Scientist: The residue that stands out on this site is an arginine: a positive charge on a helix of the target, one turn from a greasy methionine. The target is TsaE from an Anaerolineae bacterium, part of the machinery that makes the tRNA modification t6A. The binder is a nanobody. Numbering simply counts along each chain, not by an antibody scheme.

Target sequence: MTILISTSPEQTRQIGYYLGQLLDAGDVICLDGDLGAGKTTFSAGVGEGWGTEHPLTSPTFVIVQQYDRALDRQVLYHLDAYRLDAEGDAESVGLLDIFDANGAVLIEWPEKIRSWLPDDHLWIHFTIDDNDDSRRTLTLQAAGNRSLMLLDVLKAKFGD

Starting nanobody: QVQLQESGGGLVQAGGSLRLSCAASGTISGAKFIGWYRQAPGKERELVAGIHNGIVPVYADSVKGRFTISRDNAKNTVYLQMNSLKPEDTAVYYCAVFIRNGSRGRDTYTYWGQGTQVTVSS

Structure prediction before any mutation:
């Protein structure tokens, strides 16, 4: 378990940018936290670092968004599980096919689909400081060897 | 499947330099990540430097500008050049290699060396 501190939306985006540069097919990143805690800002950074042709945007009705990267065959899947209920909804969006695809997966509201998550995933919990509205705490927990390596790299770059 | 052997550790005065080597028994050219970690007594093991996807170096802020990671693919060897050493750099240094098993990255094998002691005296 590792804690990273962000003091601005720009810093939150930068942490996401750095992680995005590291992502490969098979990586699963889970973003947990309340509305306004920084998940969307972080996701935008991830898309930029990964190299999407179009910016990641907050979906209104889209549960799964697919983003291509120029010059290779990898895809970044952006899943917002907020509106999913129970196991049946996860099957209806083809969640297993997404995890098996040639791409990385970025998940908002991952607690909704916890039983579907691959064993290897990186979980990031975002909290807002009660005393400083500009400050965010990112609590990182890795499951599996690949996600632990990603956590170690983020800690080395941004940790105290 | 992959065996790693570190060498080059030792005792050095503050301000000095050491070069660590990590020799691998099998090819590491396709490794997802190759890294140097360190662990001081009573502390957690931490990443010091690494090479991501074979070409992108990563450094802990505590060693940036003083340490340089490099590799020699022909010799299956990874190096850590450590300059301007400080007593805080005293630790056992481990080489680690993260290898993807060929499925879509879901199974990553981690191989560790036995470690080499670096001691920096004031």
């Amino acid at each position: 378990m590792t804690i990273l501190i962000s003091t601005s939306p720009e810093q939150t985006r930068q942490i996401g940018y750095y992680l995005g540069q590291l992502l490969d097919a098979g990586d699963v990143i889970c973003l947990d936290g309340d509305l306004g805690a920084g998940k969307t800002t972080f996701s935008a950074g991830v898309g930029e670092g990964w190299g999407t042709e179009h910016p990641l945007t907050s979906p209104t009705f889209v549960i799964v968004q697919q983003y291509d990267r120029a010059l290779d065959r990898q895809v970044l899947y952006h899943l917002d599980a907020y509106r999913l209920d129970a196991e049946g909804d996860a099957e209806s969006v083809g969640l297993l096919d997404i995890f098996d695809a040639n791409g990385a997966v970025l998940i908002e509201w991952p607690e909704k689909i916890r039983s579907w998550l691959p064993d290897d995933h990186l979980w990031i919990h975002f909290t807002i400081d009660d005393n400083d509205d500009s400050r965010r705490t990112l609590t990182l927990q890795a499951a599996g060897n690949r996600s632990l390596m990603l956590l170690d790299v983020l800690k080395a770059k941004f940790g105290d | 499947q992959v065996q790693l052997q570190e060498s080059g550790g030792g005792l050095v005065q503050a301000g000095g330099s050491l070069r660590l080597s990590c020799a691998a028994s099998g090819t590491i050219s396709g490794a997802k990540f190759i890294g140097w970690y360190r662990q001081a007594p009573g502390k957690e093991r931490e990443l010091v430097a690494g090479i991501h996807n074979g070409i992108v170096p990563v450094y802990a802020d505590s060693v940036k500008g003083r340490f340089t990671i490099s590799r020699d693919n022909a010799k299956n060897t990874v190096y850590l050049q450590m300059n301007s050493l400080k007593p805080e750099d005293t630790a056992v240094y481990y080489c680690a290699v993260f290898i993807r098993n060929g499925s879509r990255g879901r199974d990553t094998y981690t191989y560790w060396g036995q470690g080499t002691q670096v001691t920096v005296s004031s």

What does the starting interface look like?

Colleague: The arginine is the target's Arg146, and the methionine is Met149. The binder's Lys32 lies along Arg146 and pairs with the target's Asp24, while its Phe33 and Phe98 cover Met149. Everything here is computed: a structure model's estimate of the interface, not a laboratory measurement, decides whether a mutation counts as a gain or a loss.

Scientist: The first candidate combines Phe33Asn in CDR1 with Arg100Lys, Arg106Leu and Thr110Asn in CDR3. How does it fare?

Colleague: It is predicted to be severely damaging, so the working design stays as it was. Phe33 had covered the target's Met149 and Val153, Arg100 had bonded to the backbone of Ala25, and Arg106 had reached Gly26 and Pro118. The model places none of the new side chains reliably. Polar Asn33 probably suits that greasy patch poorly, but four mutations came together and none can be singled out.

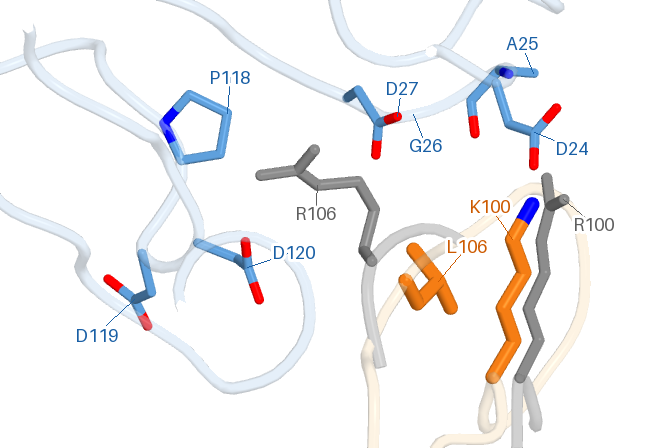
Binder mutations Arg106Leu and Arg100Lys laid onto the earlier design's pose, with old side chains gray, new ones orange, and target residues including Asp24, Gly26 and Pro118 blue. Each close-up shows one of several predicted models, with close polar atoms joined by dashes; the description keeps to bonds found in a majority of the models.

Scientist: What about Gly105Asn alone, in CDR3?

Colleague: It is predicted to be tolerated, with essentially no change, and is not carried forward. Gly105 had no lasting contact. Asn105 hydrogen-bonds to the backbone of the target's Gly26 and Asp120 and also touches Arg146. The binder's Arg104 gains a salt bridge with the target's Asp100, but Thr108 loses its backbone hydrogen bond to Asn145. Perhaps the gains and the loss offset each other.

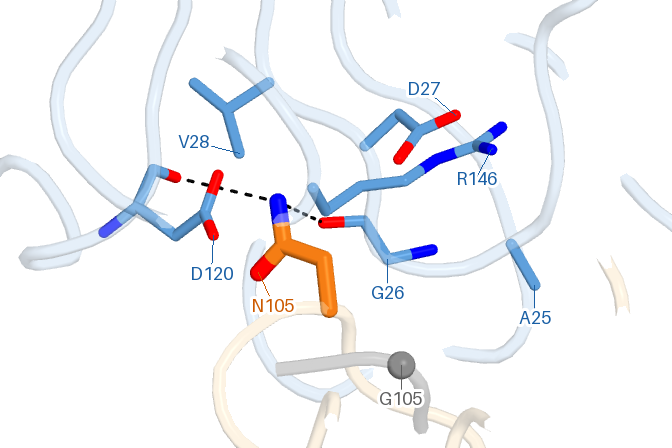
The binder's Gly105Asn beside target residues including Gly26, Asp120 and Arg146.

Scientist: Next, Phe33Leu together with Phe98Tyr, Arg104Asn and Arg106Lys, the last three all in CDR3?

Colleague: Strongly disfavored by the calculation; the working design is unchanged. The starting Phe33 and Phe98 share Met149, and Arg106 holds Gly26 and Pro118. None of the replacements is positioned with any certainty, so the contacts don't explain the loss or say which mutation matters most.

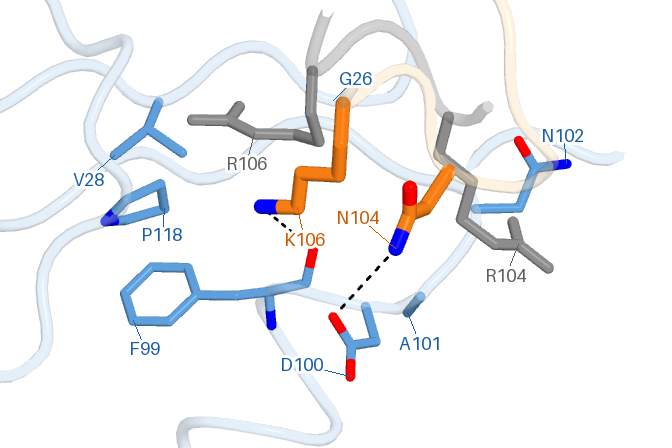
The binder's Arg106Lys and Arg104Asn near target residues including Gly26, Asp100 and Pro118.

Scientist: And Arg106Thr by itself?

Colleague: No real change is predicted, so Arg106 stays. The arginine's hold on Gly26 and Pro118 gives way to a smaller contact with the target's Asp120. Arg104 gains a salt bridge with Asp100, while Glu44 loses its salt bridge with Lys155 and Thr108 its backbone hydrogen bond to Asn145. On this evidence, Arg106's contacts seem to contribute little.

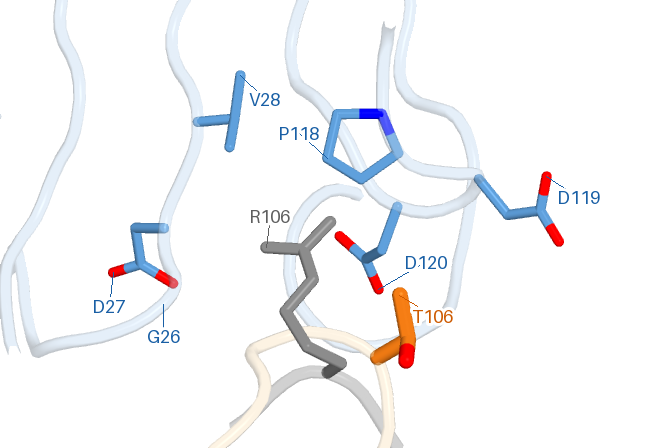
The binder's Arg106Thr with target residues including Gly26, Pro118 and Asp120.

Scientist: Try Phe98Leu, in CDR3.

Colleague: This one is predicted to bind much more tightly, and it joins the working design. Phe98 touched only Met149; Leu98 lies against Asn145, Arg146 and Met149. The binder's His52 also gains a hydrogen bond to Arg146. Leucine, smaller and more flexible than the flat phenylalanine ring, may simply fit this stretch of helix better.

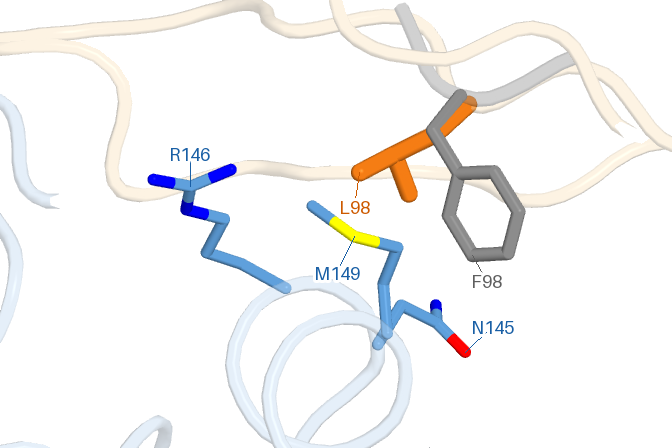
The binder's Phe98Leu against the target's Asn145, Arg146 and Met149.

Scientist: With Leu98 in place, what does Arg100Val do, two residues along?

Colleague: It is predicted to be advantageous, a clear gain, and it is kept. That is striking, because Arg100 had a hydrogen bond to the backbone of Ala25 and a salt bridge with the target's Asp27, while Val100 has no lasting contact. But Arg100 also sat near Arg146, positive against positive. Relief from that repulsion may outweigh the lost bonds.

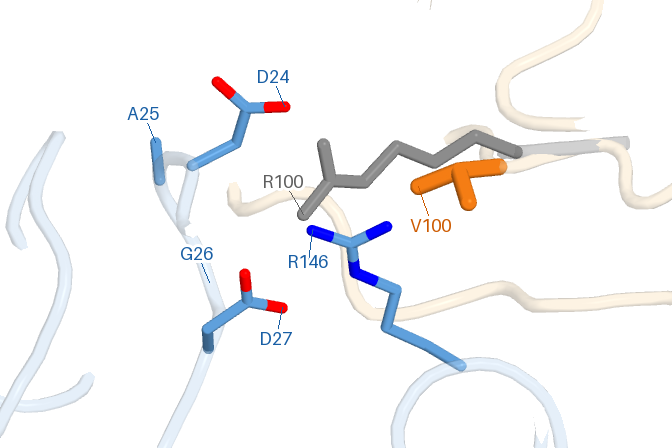
The binder's Arg100Val near target residues including Ala25, Asp27 and Arg146.

Scientist: Back at position 98, what about Leu98Tyr?

Colleague: A large predicted loss; Leu98 stays. Tyr98 still touches Asn145, Arg146 and Met149, so the trouble shows up elsewhere: Lys32 no longer lies along Arg146, Asp61 loses its backbone hydrogen bond with Ala156, and Arg106 leaves Gly26. A bulkier ring may be disturbing its surroundings.

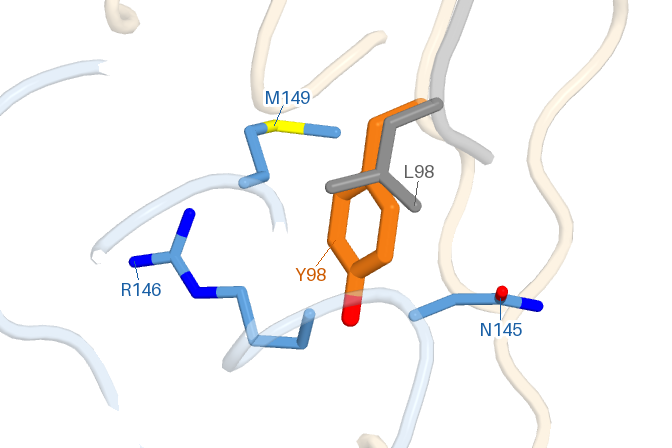
The binder's Leu98Tyr against the target's Asn145, Arg146 and Met149.

Scientist: Lys32Asp, in CDR1?

Colleague: It is expected to hurt, and the working design keeps Lys32. The lysine forms a salt bridge with the target's Asp24 and lies along Arg146. Asp32 instead brings a second negative charge up to Asp24, and repulsion there is a likely cause. Arg106 also loses its hydrogen bond to the backbone of Phe99 and its contact with Pro118.

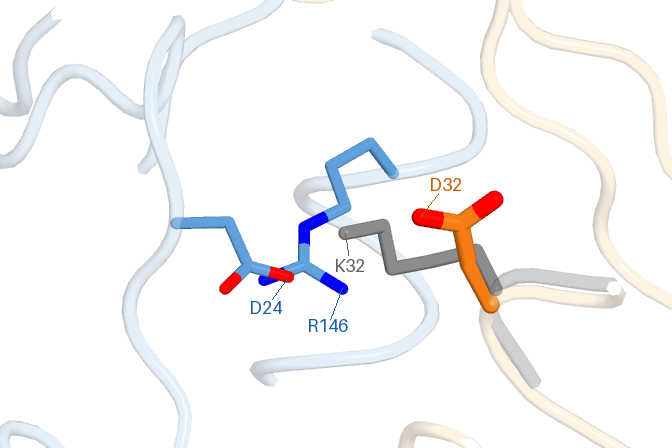
The binder's Lys32Asp beside the target's Asp24 and Arg146.

Scientist: His52Tyr, in CDR2?

Colleague: Predicted to bind far more weakly, so His52 remains. Yet Tyr52 keeps the hydrogen bonds to Arg146 and to the backbone of Leu22, still rests on Leu22, and adds contact with Arg146 and Met149. The one listed loss is Asn53's hydrogen bond to the target's Asp24. That hardly accounts for so large a drop.

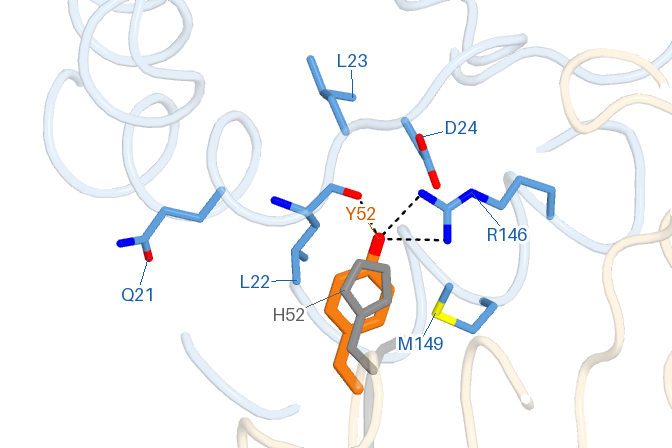
The binder's His52Tyr with target residues including Leu22, Arg146 and Met149.

Scientist: Leu98Ile?

Colleague: The calculation disfavors it heavily, and Leu98 stays. Ile98 keeps Met149 but loses Asn145 and Arg146, and Arg106 drops its contacts with Gly26 and Pro118. Isoleucine is just as greasy and the same size, so the difference is probably one of shape.

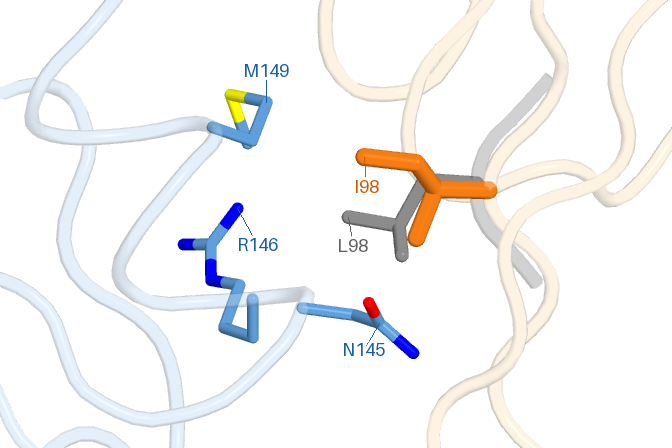
The binder's Leu98Ile against the target's Asn145, Arg146 and Met149.

Scientist: And Leu98Phe, restoring the original residue now that Val100 is present?

Colleague: That too is predicted to be badly damaging, and it is not adopted. Phe98 makes only marginal contact with Asn145, His52 loses its hydrogen bond to Arg146, and Arg106 comes off Gly26. The large aromatic ring again appears to suit this spot poorly.

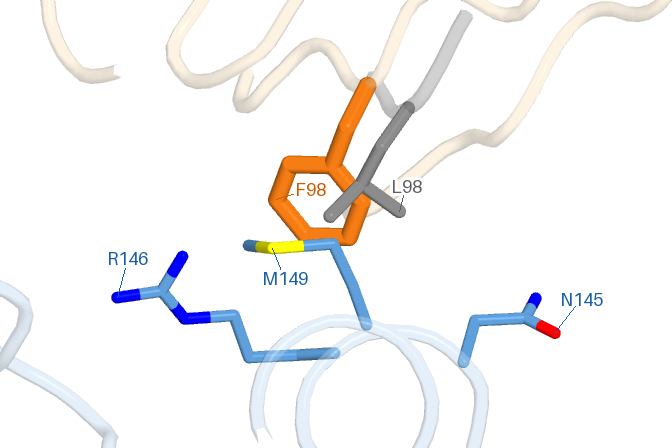
The binder's Leu98Phe against the target's Asn145, Arg146 and Met149.

Scientist: A combined candidate: Lys32Ser, His52Tyr, Arg104Asn and Arg106Lys?

Colleague: A large loss is predicted, and nothing is carried forward. Ser32 hydrogen-bonds to Arg146 but gives up the salt bridge with Asp24. Tyr52 rests on Leu22 and Met149 without His52's hydrogen bonds. Asn104 loses Arg104's salt bridge with the target's Asp100, and Lys106 makes only slight contact with Phe99 and Asp100. His52Tyr was costly alone, so it may contribute here, but the shares of the others are unknown.

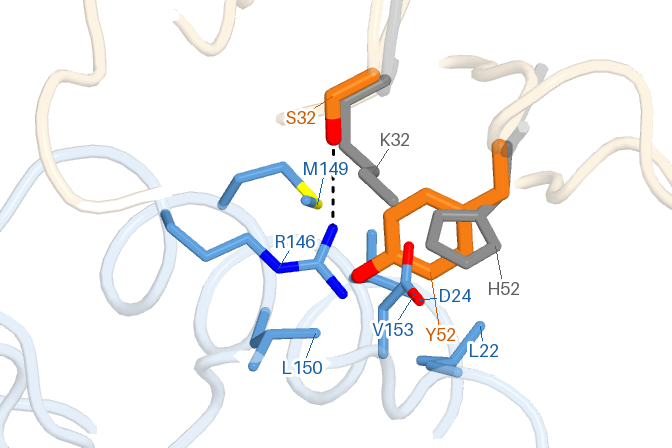
The binder's His52Tyr and Lys32Ser near target residues including Leu22, Asp24, Arg146 and Met149.

Scientist: Val56Met, Val58Ile and Tyr59Ala in CDR2, plus Arg104Ser in CDR3?

Colleague: The set is favored by the calculation, a clear gain, and all four enter the working design. Val56 had no lasting contact; Met56 reaches the target's Tyr18, Gln21 and Leu22. Ile58 stays on Val153 as Val58 did, and Ala59 makes a backbone hydrogen bond to Lys157. Ser104 gives up the salt bridge with Asp100. Met56's longer greasy chain may help, though the four were never separated.

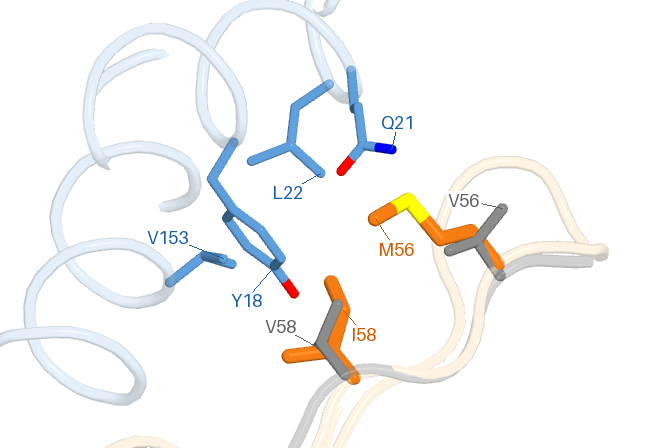
The binder's Val58Ile and Val56Met with the target's Tyr18, Gln21, Leu22 and Val153.

Scientist: Now Lys32Ala, Phe33Trp, Leu98Ala and Thr110Ser together?

Colleague: Predicted to be severely damaging; the working design stands. Trp33 still covers Met149 and Val153, but Ala32 loses both Asp24 and Arg146, and Ala98 only grazes Met149. Tyr37's hydrogen bond to Asp152 and His52's to Arg146 also go. Small alanines probably leave much of the surface uncovered, though the blame can't be divided.

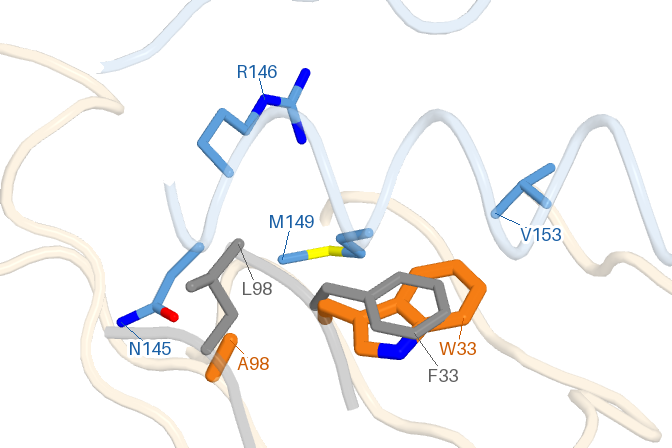
The binder's Phe33Trp and Leu98Ala near the target's Asn145, Arg146, Met149 and Val153.

Scientist: His52Asp, Ile58Phe, Ala59Pro and Tyr109Trp?

Colleague: It is expected to hurt badly, so none is kept. Asp52 still touches Leu22 but loses both of His52's hydrogen bonds. Phe58 stays on Val153, Pro59 loses the backbone bond to Lys157, and Trp109 is as marginal at Asn145 as Tyr109 was. Met56 also leaves Tyr18. The shorter Asp52 may reach less well, but no single mutation is isolated.

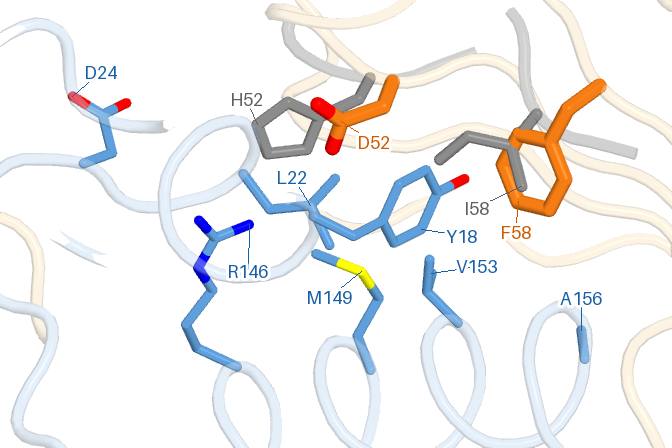
The binder's His52Asp and Ile58Phe near target residues including Leu22, Arg146, Met149 and Val153.

Scientist: And Arg106Thr again, on the current working design?

Colleague: Tolerated once more, with no meaningful change predicted, so Arg106 stays. It gives up contacts with Gly26, Phe99 and Pro118 and a hydrogen bond to the backbone of Phe99, while Thr106 has no lasting contact at all. Those contacts again seem to count for little.

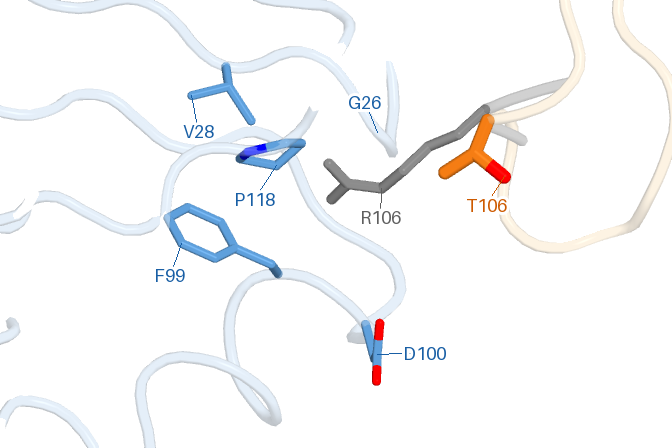
The binder's Arg106Thr near target residues including Gly26, Phe99 and Pro118.

Scientist: So where does the working design end up, and what does this target want from a binder?

Colleague: It ends with Phe98Leu, Arg100Val, Val56Met, Val58Ile, Tyr59Ala and Arg104Ser, and is predicted to bind much more tightly than the start.

Final nanobody: QVQLQESGGGLVQAGGSLRLSCAASGTISGAKFIGWYRQAPGKERELVAGIHNGIMPIAADSVKGRFTISRDNAKNTVYLQMNSLKPEDTAVYYCAVLIVNGSSGRDTYTYWGQGTQVTVSS

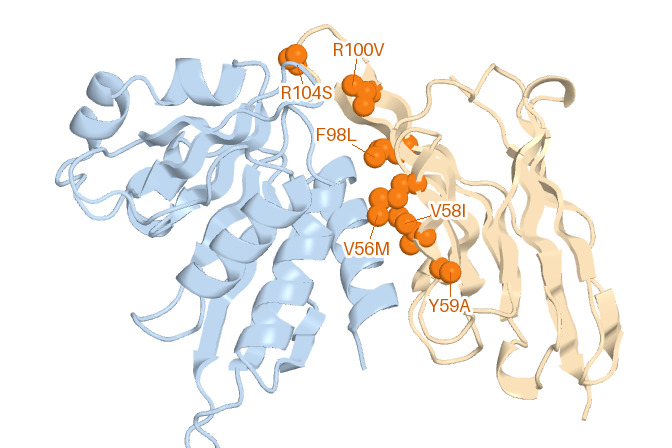
The whole final complex, with the target pale blue, the binder pale orange, and side chains that differ from the start shown as orange spheres.

Colleague: The clearest lesson is at position 98, against Asn145, Arg146 and Met149. The predictions favor leucine there; tyrosine, isoleucine and phenylalanine each cost a lot alone, and alanine appeared only in a failing group. At 52, they favor histidine, which bonds to Arg146 and the backbone of Leu22. Tyrosine is costly there, and aspartate failed in company. Position 32 wants a positive charge facing Asp24, and a negative one is disfavored.

Near Arg146, avoid adding positive charge without checking its cost: removing Arg100 helped despite its bonds. Position 33 offers a greasy aromatic surface to Met149 and Val153, but its replacements were only tried in groups, so its own weight is unsettled. Met56, Ile58, Ala59 and Ser104 are favored as a set, with credit undivided. Positions 105 and 106 look permissive, since Gly105Asn and Arg106Thr changed little. A longer list of contacts, then, is not a reliable sign of a better predicted binder.